Interviewer: The target is a DUF2604 domain-containing protein from Hyphomicrobiales, possibly just one domain of it: MKKPDKTSPEATAHATGSKNKVTLTIVVNGEPVSVEANLNAPLNTVITKALAESGNVGQPPENWELKDEAGNVLDASKKIGDLGLASGVKLFLSLKAGAAG

The starting binder is a nanobody, numbered sequentially along its chain: QVQLVETGGGLVQAGGSLRLSCAASGRNLSNLIYAWFRQAPGTEREFVALINNDGETLYADSVKGRFVISRDNDKNMAYLQMNSLKSEDTAIYYCGAIRGWGITGMEGKSLYYYWGQGTQVTVSS

How does it sit?

Designer: Every structure and binding effect here is computed, and none is measured. The nanobody lays its CDR3 loop along the target strand running from Glu31 to Glu36. Binder Arg99 and Trp101 make backbone-to-backbone hydrogen bonds with target Ser34, much as neighbouring strands do in a sheet. Arg99 also forms a salt bridge with target Glu31, which takes hydrogen bonds from binder Gln1 and Tyr114. Binder Ile98 and Tyr113 rest against target Pro32, while Ile103, Thr104 and Met106 meet the target around Glu36 and Thr23. From CDR1, Asn31 hydrogen-bonds to Glu53 on a target helix.

Interviewer: What does the mutation I98D do?

Designer: It is predicted to be strongly deleterious. Ile98, in CDR3, lies against target Pro32, Val33 and Ser34, and with aspartate the model finds no reliable binding mode. A charged group is probably a poor replacement for hydrocarbon on this partly nonpolar patch. The starting design remains the parent sequence.

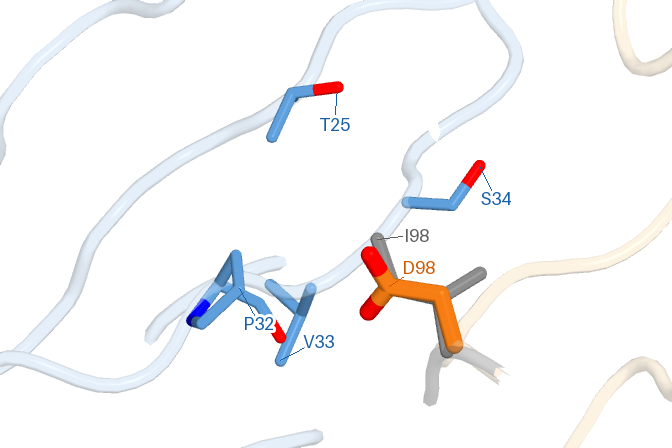
I98D laid onto the parent's pose by target Pro32, Val33 and Ser34, with the old side chain gray, the new one orange and target residues blue. Throughout, dashed lines are the polar contacts of just the one model drawn; some don't hold up in repeat predictions, and the text doesn't count them.

Interviewer: And L111F, further along CDR3?

Designer: Predicted affinity is much higher. Leucine only grazes target Thr25 and Gly88, whereas phenylalanine settles against Thr23 and Gly88. The broad ring plausibly covers surface that leucine leaves open, since a target glycine has no side chain to keep it away. Binder Trp101 loses its packing against target Glu36, but the variant still becomes the parent sequence.

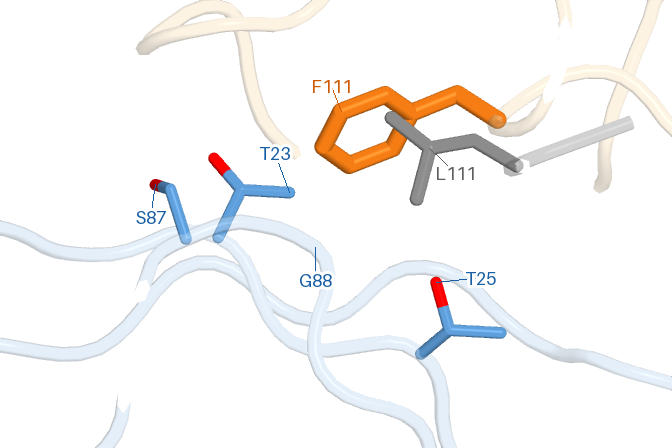
L111F beside target Thr23, Thr25, Ser87 and Gly88.

Interviewer: With Phe111 in place, how does R99L fare?

Designer: The modelled interface deteriorates sharply. Leucine keeps the backbone bond to target Ser34 and touches Glu31, but cannot form arginine's salt bridge. The binder shifts, and its Trp101 loses a hydrogen bond to Ser34. I infer that the charge pair helps hold the loop in position. Arg99 stays.

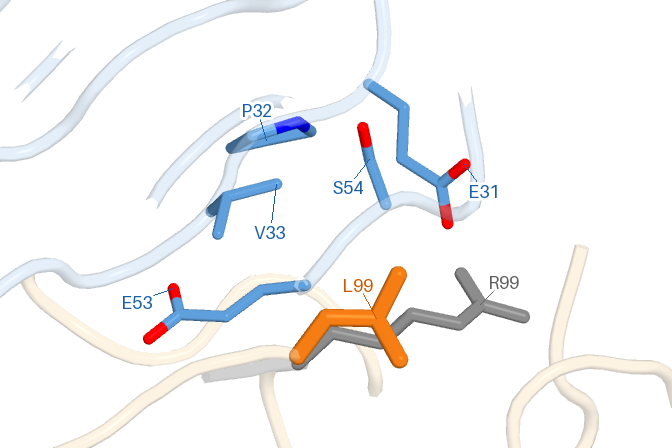
R99L with target Glu31, Pro32, Val33 and Glu53.

Interviewer: What about I98R?

Designer: That is computed to be highly unfavorable. In the parent sequence, isoleucine packs against target Pro32 and Ser34; with arginine, no dependable pose emerges. Either charge now fares badly here, which suggests the patch prefers a nonpolar partner.

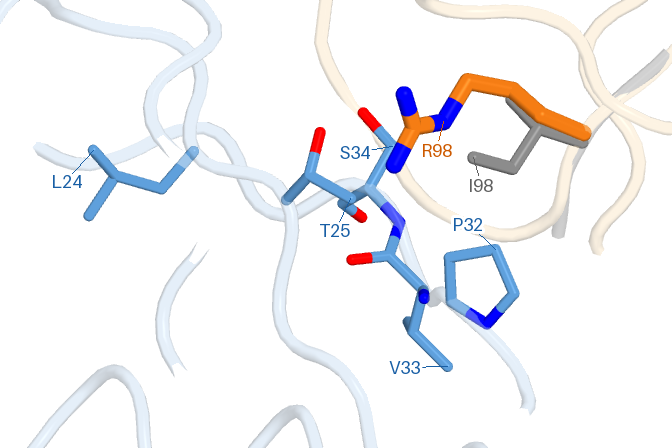
I98R overlaid on the parent's pose, near target Thr25, Pro32, Val33 and Ser34.

Interviewer: How does G100W come out?

Designer: It is expected to hurt a great deal. Gly100 lightly brushes target Val33, Ser34 and Glu53, and sits between the binder residues that pair with the target's backbone. The tryptophan variant has no convincing placement, perhaps because such a close approach leaves no room for a large ring.

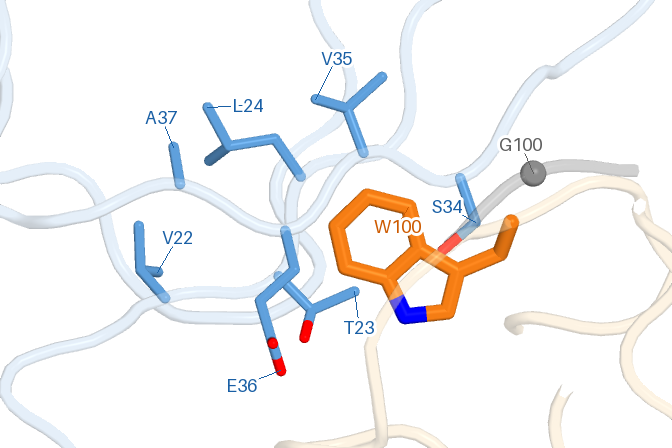
G100W placed on the parent's pose, among target Thr23, Leu24, Ser34, Val35 and Glu36.

Interviewer: What happens with G102P?

Designer: Predicted affinity is far lower. Gly102 makes only glancing contact with target Thr23 and Glu36, yet with proline the complex cannot be modelled with confidence. Proline adds bulk and restricts the backbone, and either could disturb the loop's path.

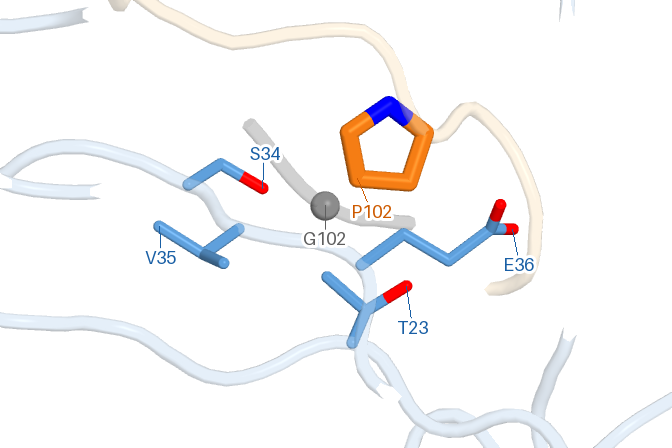
G102P next to target Thr23, Ser34, Val35 and Glu36.

Interviewer: And I98W?

Designer: The computed effect is very unfavorable. Isoleucine's fit against target Pro32 and Ser34 gives way to an uncertain pose. Tryptophan is largely nonpolar, so hydrophobicity alone seems insufficient, and size and shape probably matter too. The parent sequence keeps Ile98.

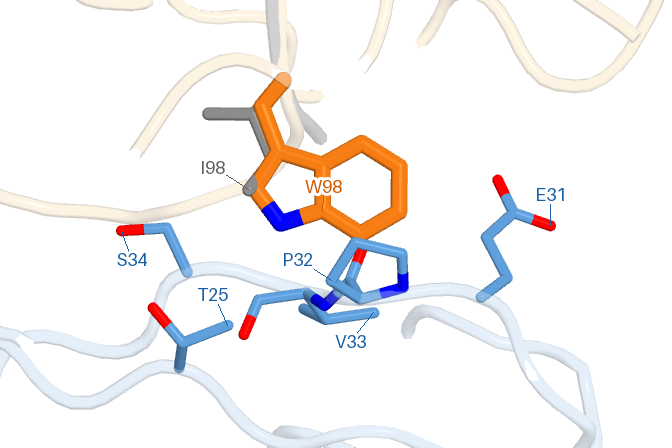
I98W superimposed on the parent's pose, by target Glu31, Pro32, Val33 and Ser34.

Interviewer: What does G102T give?

Designer: A variant predicted to be severely deleterious. Threonine could in principle hydrogen-bond to target Thr23 or Glu36, which glycine just skims, but no trustworthy pose appears. Even a modest side chain may crowd this spot or disfavor the backbone shape glycine allows.

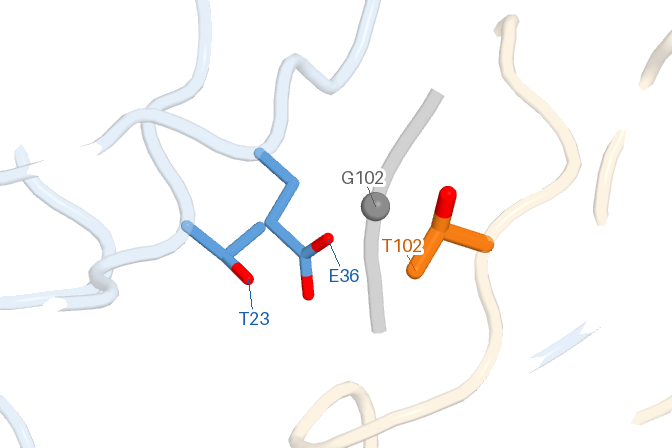
G102T with target Thr23 and Glu36.

Interviewer: How about the neighbouring position, with I103N?

Designer: This mutation is expected to hurt substantially. Both isoleucine and asparagine hydrogen-bond to target Glu36 through their backbone, so the contacts don't explain the drop. Isoleucine might support the loop's own structure, but that is conjecture.

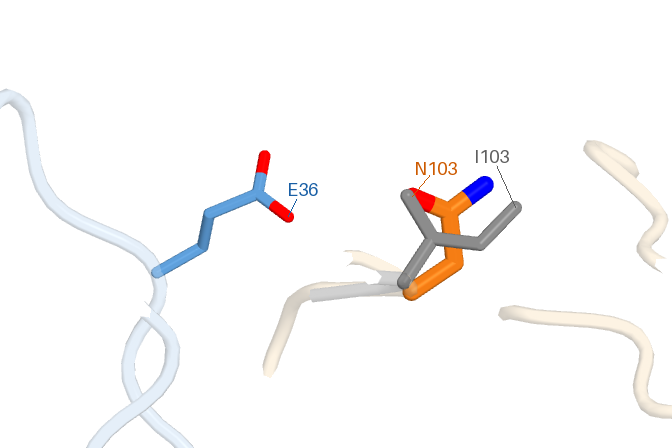
I103N near target Glu36.

Interviewer: And G102R?

Designer: It is computed to be markedly unfavorable. Glycine sits close to target Glu36, so a salt bridge is conceivable, but the arginine variant yields no credible binding mode. Complementary charge apparently cannot make up for losing glycine's small size or flexibility.

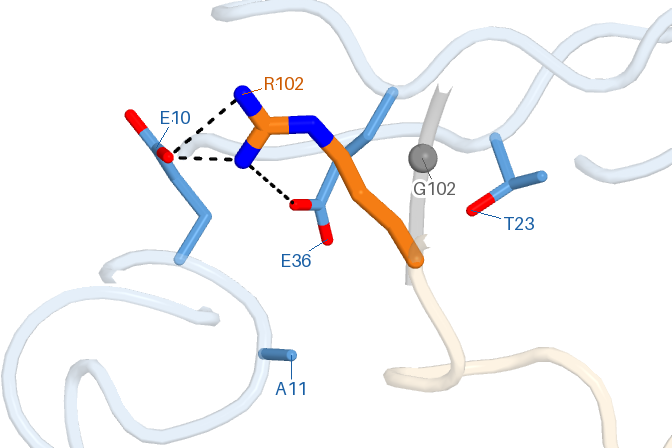
G102R with target Glu10, Ala11, Thr23 and Glu36.

Interviewer: What is the outcome for W101T?

Designer: It is predicted to be beneficial. Tryptophan leans on target Lys49 and Glu53. Threonine gives up that packing, keeps the backbone bonds to Ser34 and adds a hydrogen bond to the backbone of target Glu36, with the binder shifting position. A small polar side chain that engages the strand seems to suit this place better than a ring resting on charged residues. The parent sequence now carries both Phe111 and Thr101.

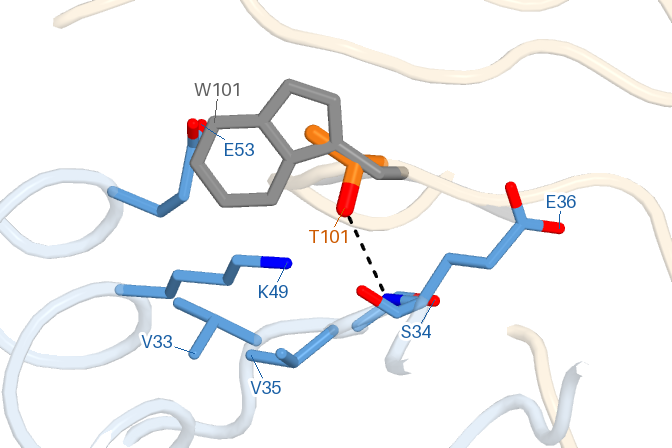
W101T with target Ser34, Val35, Glu36, Lys49 and Glu53.

Interviewer: On that background, what does G102N do?

Designer: Predicted affinity falls steeply. Glycine still passes lightly over target Thr23 and Glu36, and asparagine leaves the docking unresolved. Asparagine can often adopt the unusual backbone angles that glycine takes, so lack of space may be part of the problem.

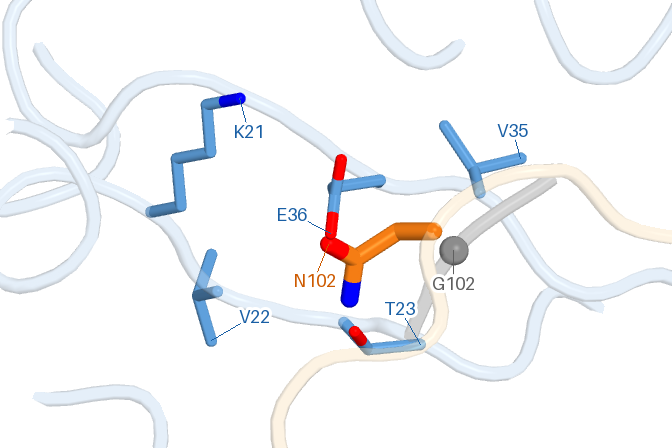
G102N set onto the parent's pose, near target Lys21, Thr23, Val35 and Glu36.

Interviewer: And G102H?

Designer: The modelled interface deteriorates badly. Histidine does pack against target Glu36, which glycine hardly reaches, and binder Met106 gains contact with target Ser34. But the nanobody moves, breaking the backbone bonds from its Thr101 to Ser34 and the bond from its Asn31 to target Glu53. Accommodating the ring appears to cost the strand pairing, so Gly102 stays.

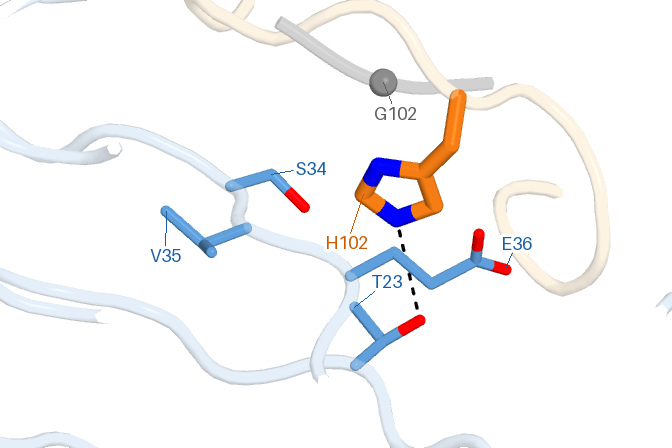
G102H against target Thr23, Ser34, Val35 and Glu36.

Interviewer: What about Y114T, at the end of CDR3?

Designer: That is expected to hurt considerably. Tyrosine hydrogen-bonds to target Glu31, while threonine makes no lasting contact with the target. It too has a hydroxyl, but presumably lacks the reach. The pose changes and binder Tyr113 picks up packing on target Thr25, which evidently does not compensate.

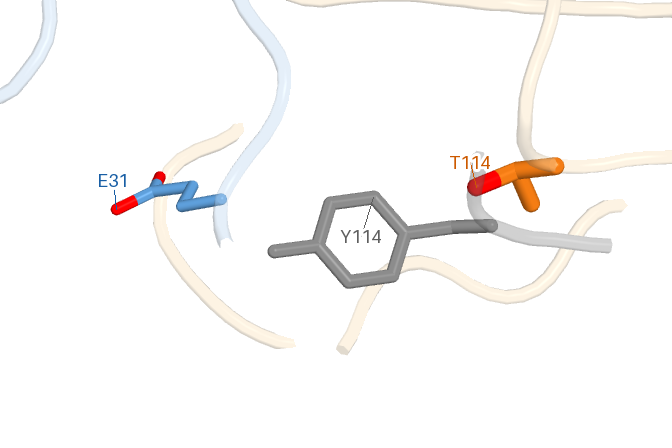
Y114T and target Glu31.

Interviewer: How does I98S fare?

Designer: Predicted affinity is lower, though the drop is less severe than with the other mutations at this position. Serine trades isoleucine's packing on target Pro32, Val33 and Ser34 for a hydrogen bond to Ser34. As the binder shifts, its Met106 gains contact with Ser34 and its Thr101 loses a bond to that residue. Serine is probably small enough to fit but unable to cover the patch, so Ile98 is retained.

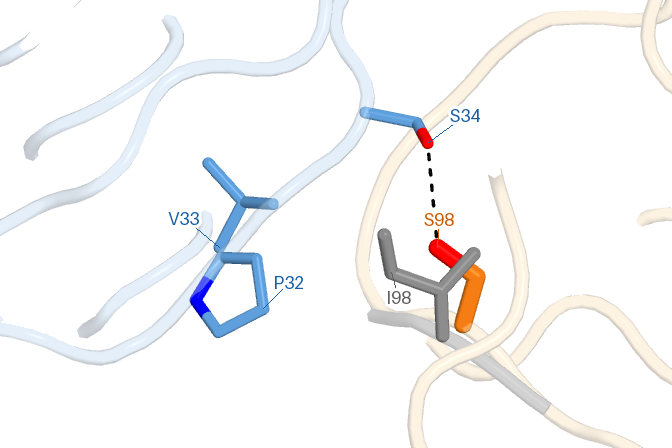
I98S facing target Pro32, Val33 and Ser34.

Interviewer: And G102L?

Designer: It is predicted to be heavily deleterious. With leucine in place of glycine's faint contact with target Thr23 and Glu36, the model cannot settle on a binding mode. Nonpolar, polar and charged replacements all fare badly, which points to a need for glycine's size or backbone freedom.

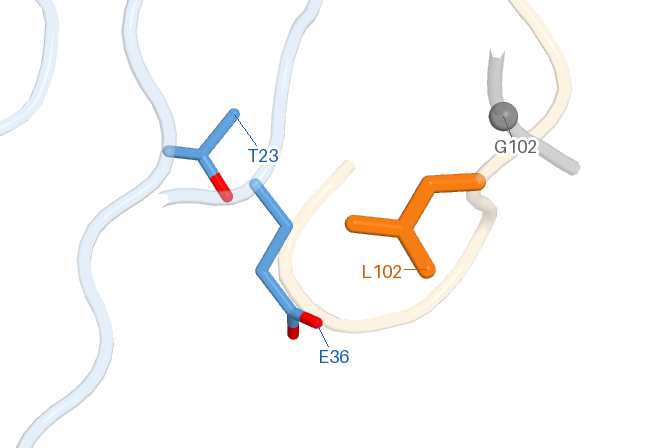
G102L alongside target Thr23 and Glu36.

Interviewer: Which design comes out best overall?

Designer: The one carrying L111F and W101T. Its interface is modelled with confidence, and its predicted affinity is much higher than the starting design's.

Its sequence is: QVQLVETGGGLVQAGGSLRLSCAASGRNLSNLIYAWFRQAPGTEREFVALINNDGETLYADSVKGRFVISRDNDKNMAYLQMNSLKSEDTAIYYCGAIRGTGITGMEGKSFYYYWGQGTQVTVSS

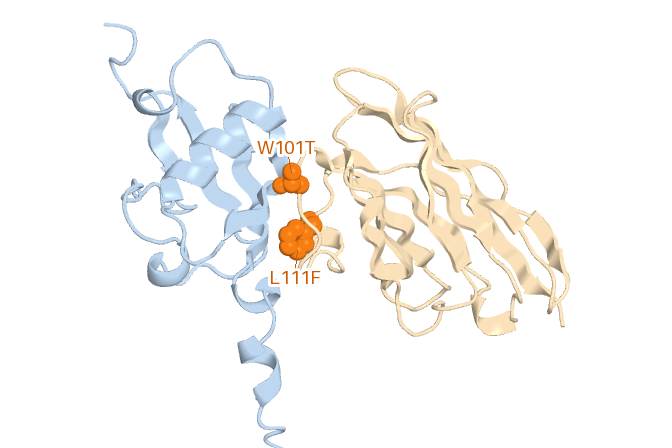
The whole final complex, with the target pale blue, the binder pale orange and the changed side chains, Thr101 and Phe111, as orange spheres.

Interviewer: So what does this target want from a binder?

Designer: The predictions favor a CDR3 lying close along the target strand, with binder positions 99 and 101 bonded to the backbone of Ser34. Beside target Glu31, they favor a positive arginine at 99 and the long reach of tyrosine at 114. Target Pro32, Val33 and Ser34 are best covered by a medium-sized nonpolar side chain, isoleucine at 98, and target Thr23 and Gly88 by an aromatic ring at 111. At 101, a small threonine that bonds to the backbone of target Glu36 is preferred to tryptophan.

They also favor keeping glycine at 100 and 102, and isoleucine at 103, although only one alternative each is modelled at 100 and 103. The changes to avoid are charge or bulk at 98, a large ring at 100, a side chain at 102, and the loss of either partner of target Glu31 at 99 or 114. In these models, a new contact is a poor trade when it loosens the hydrogen bonds along the strand.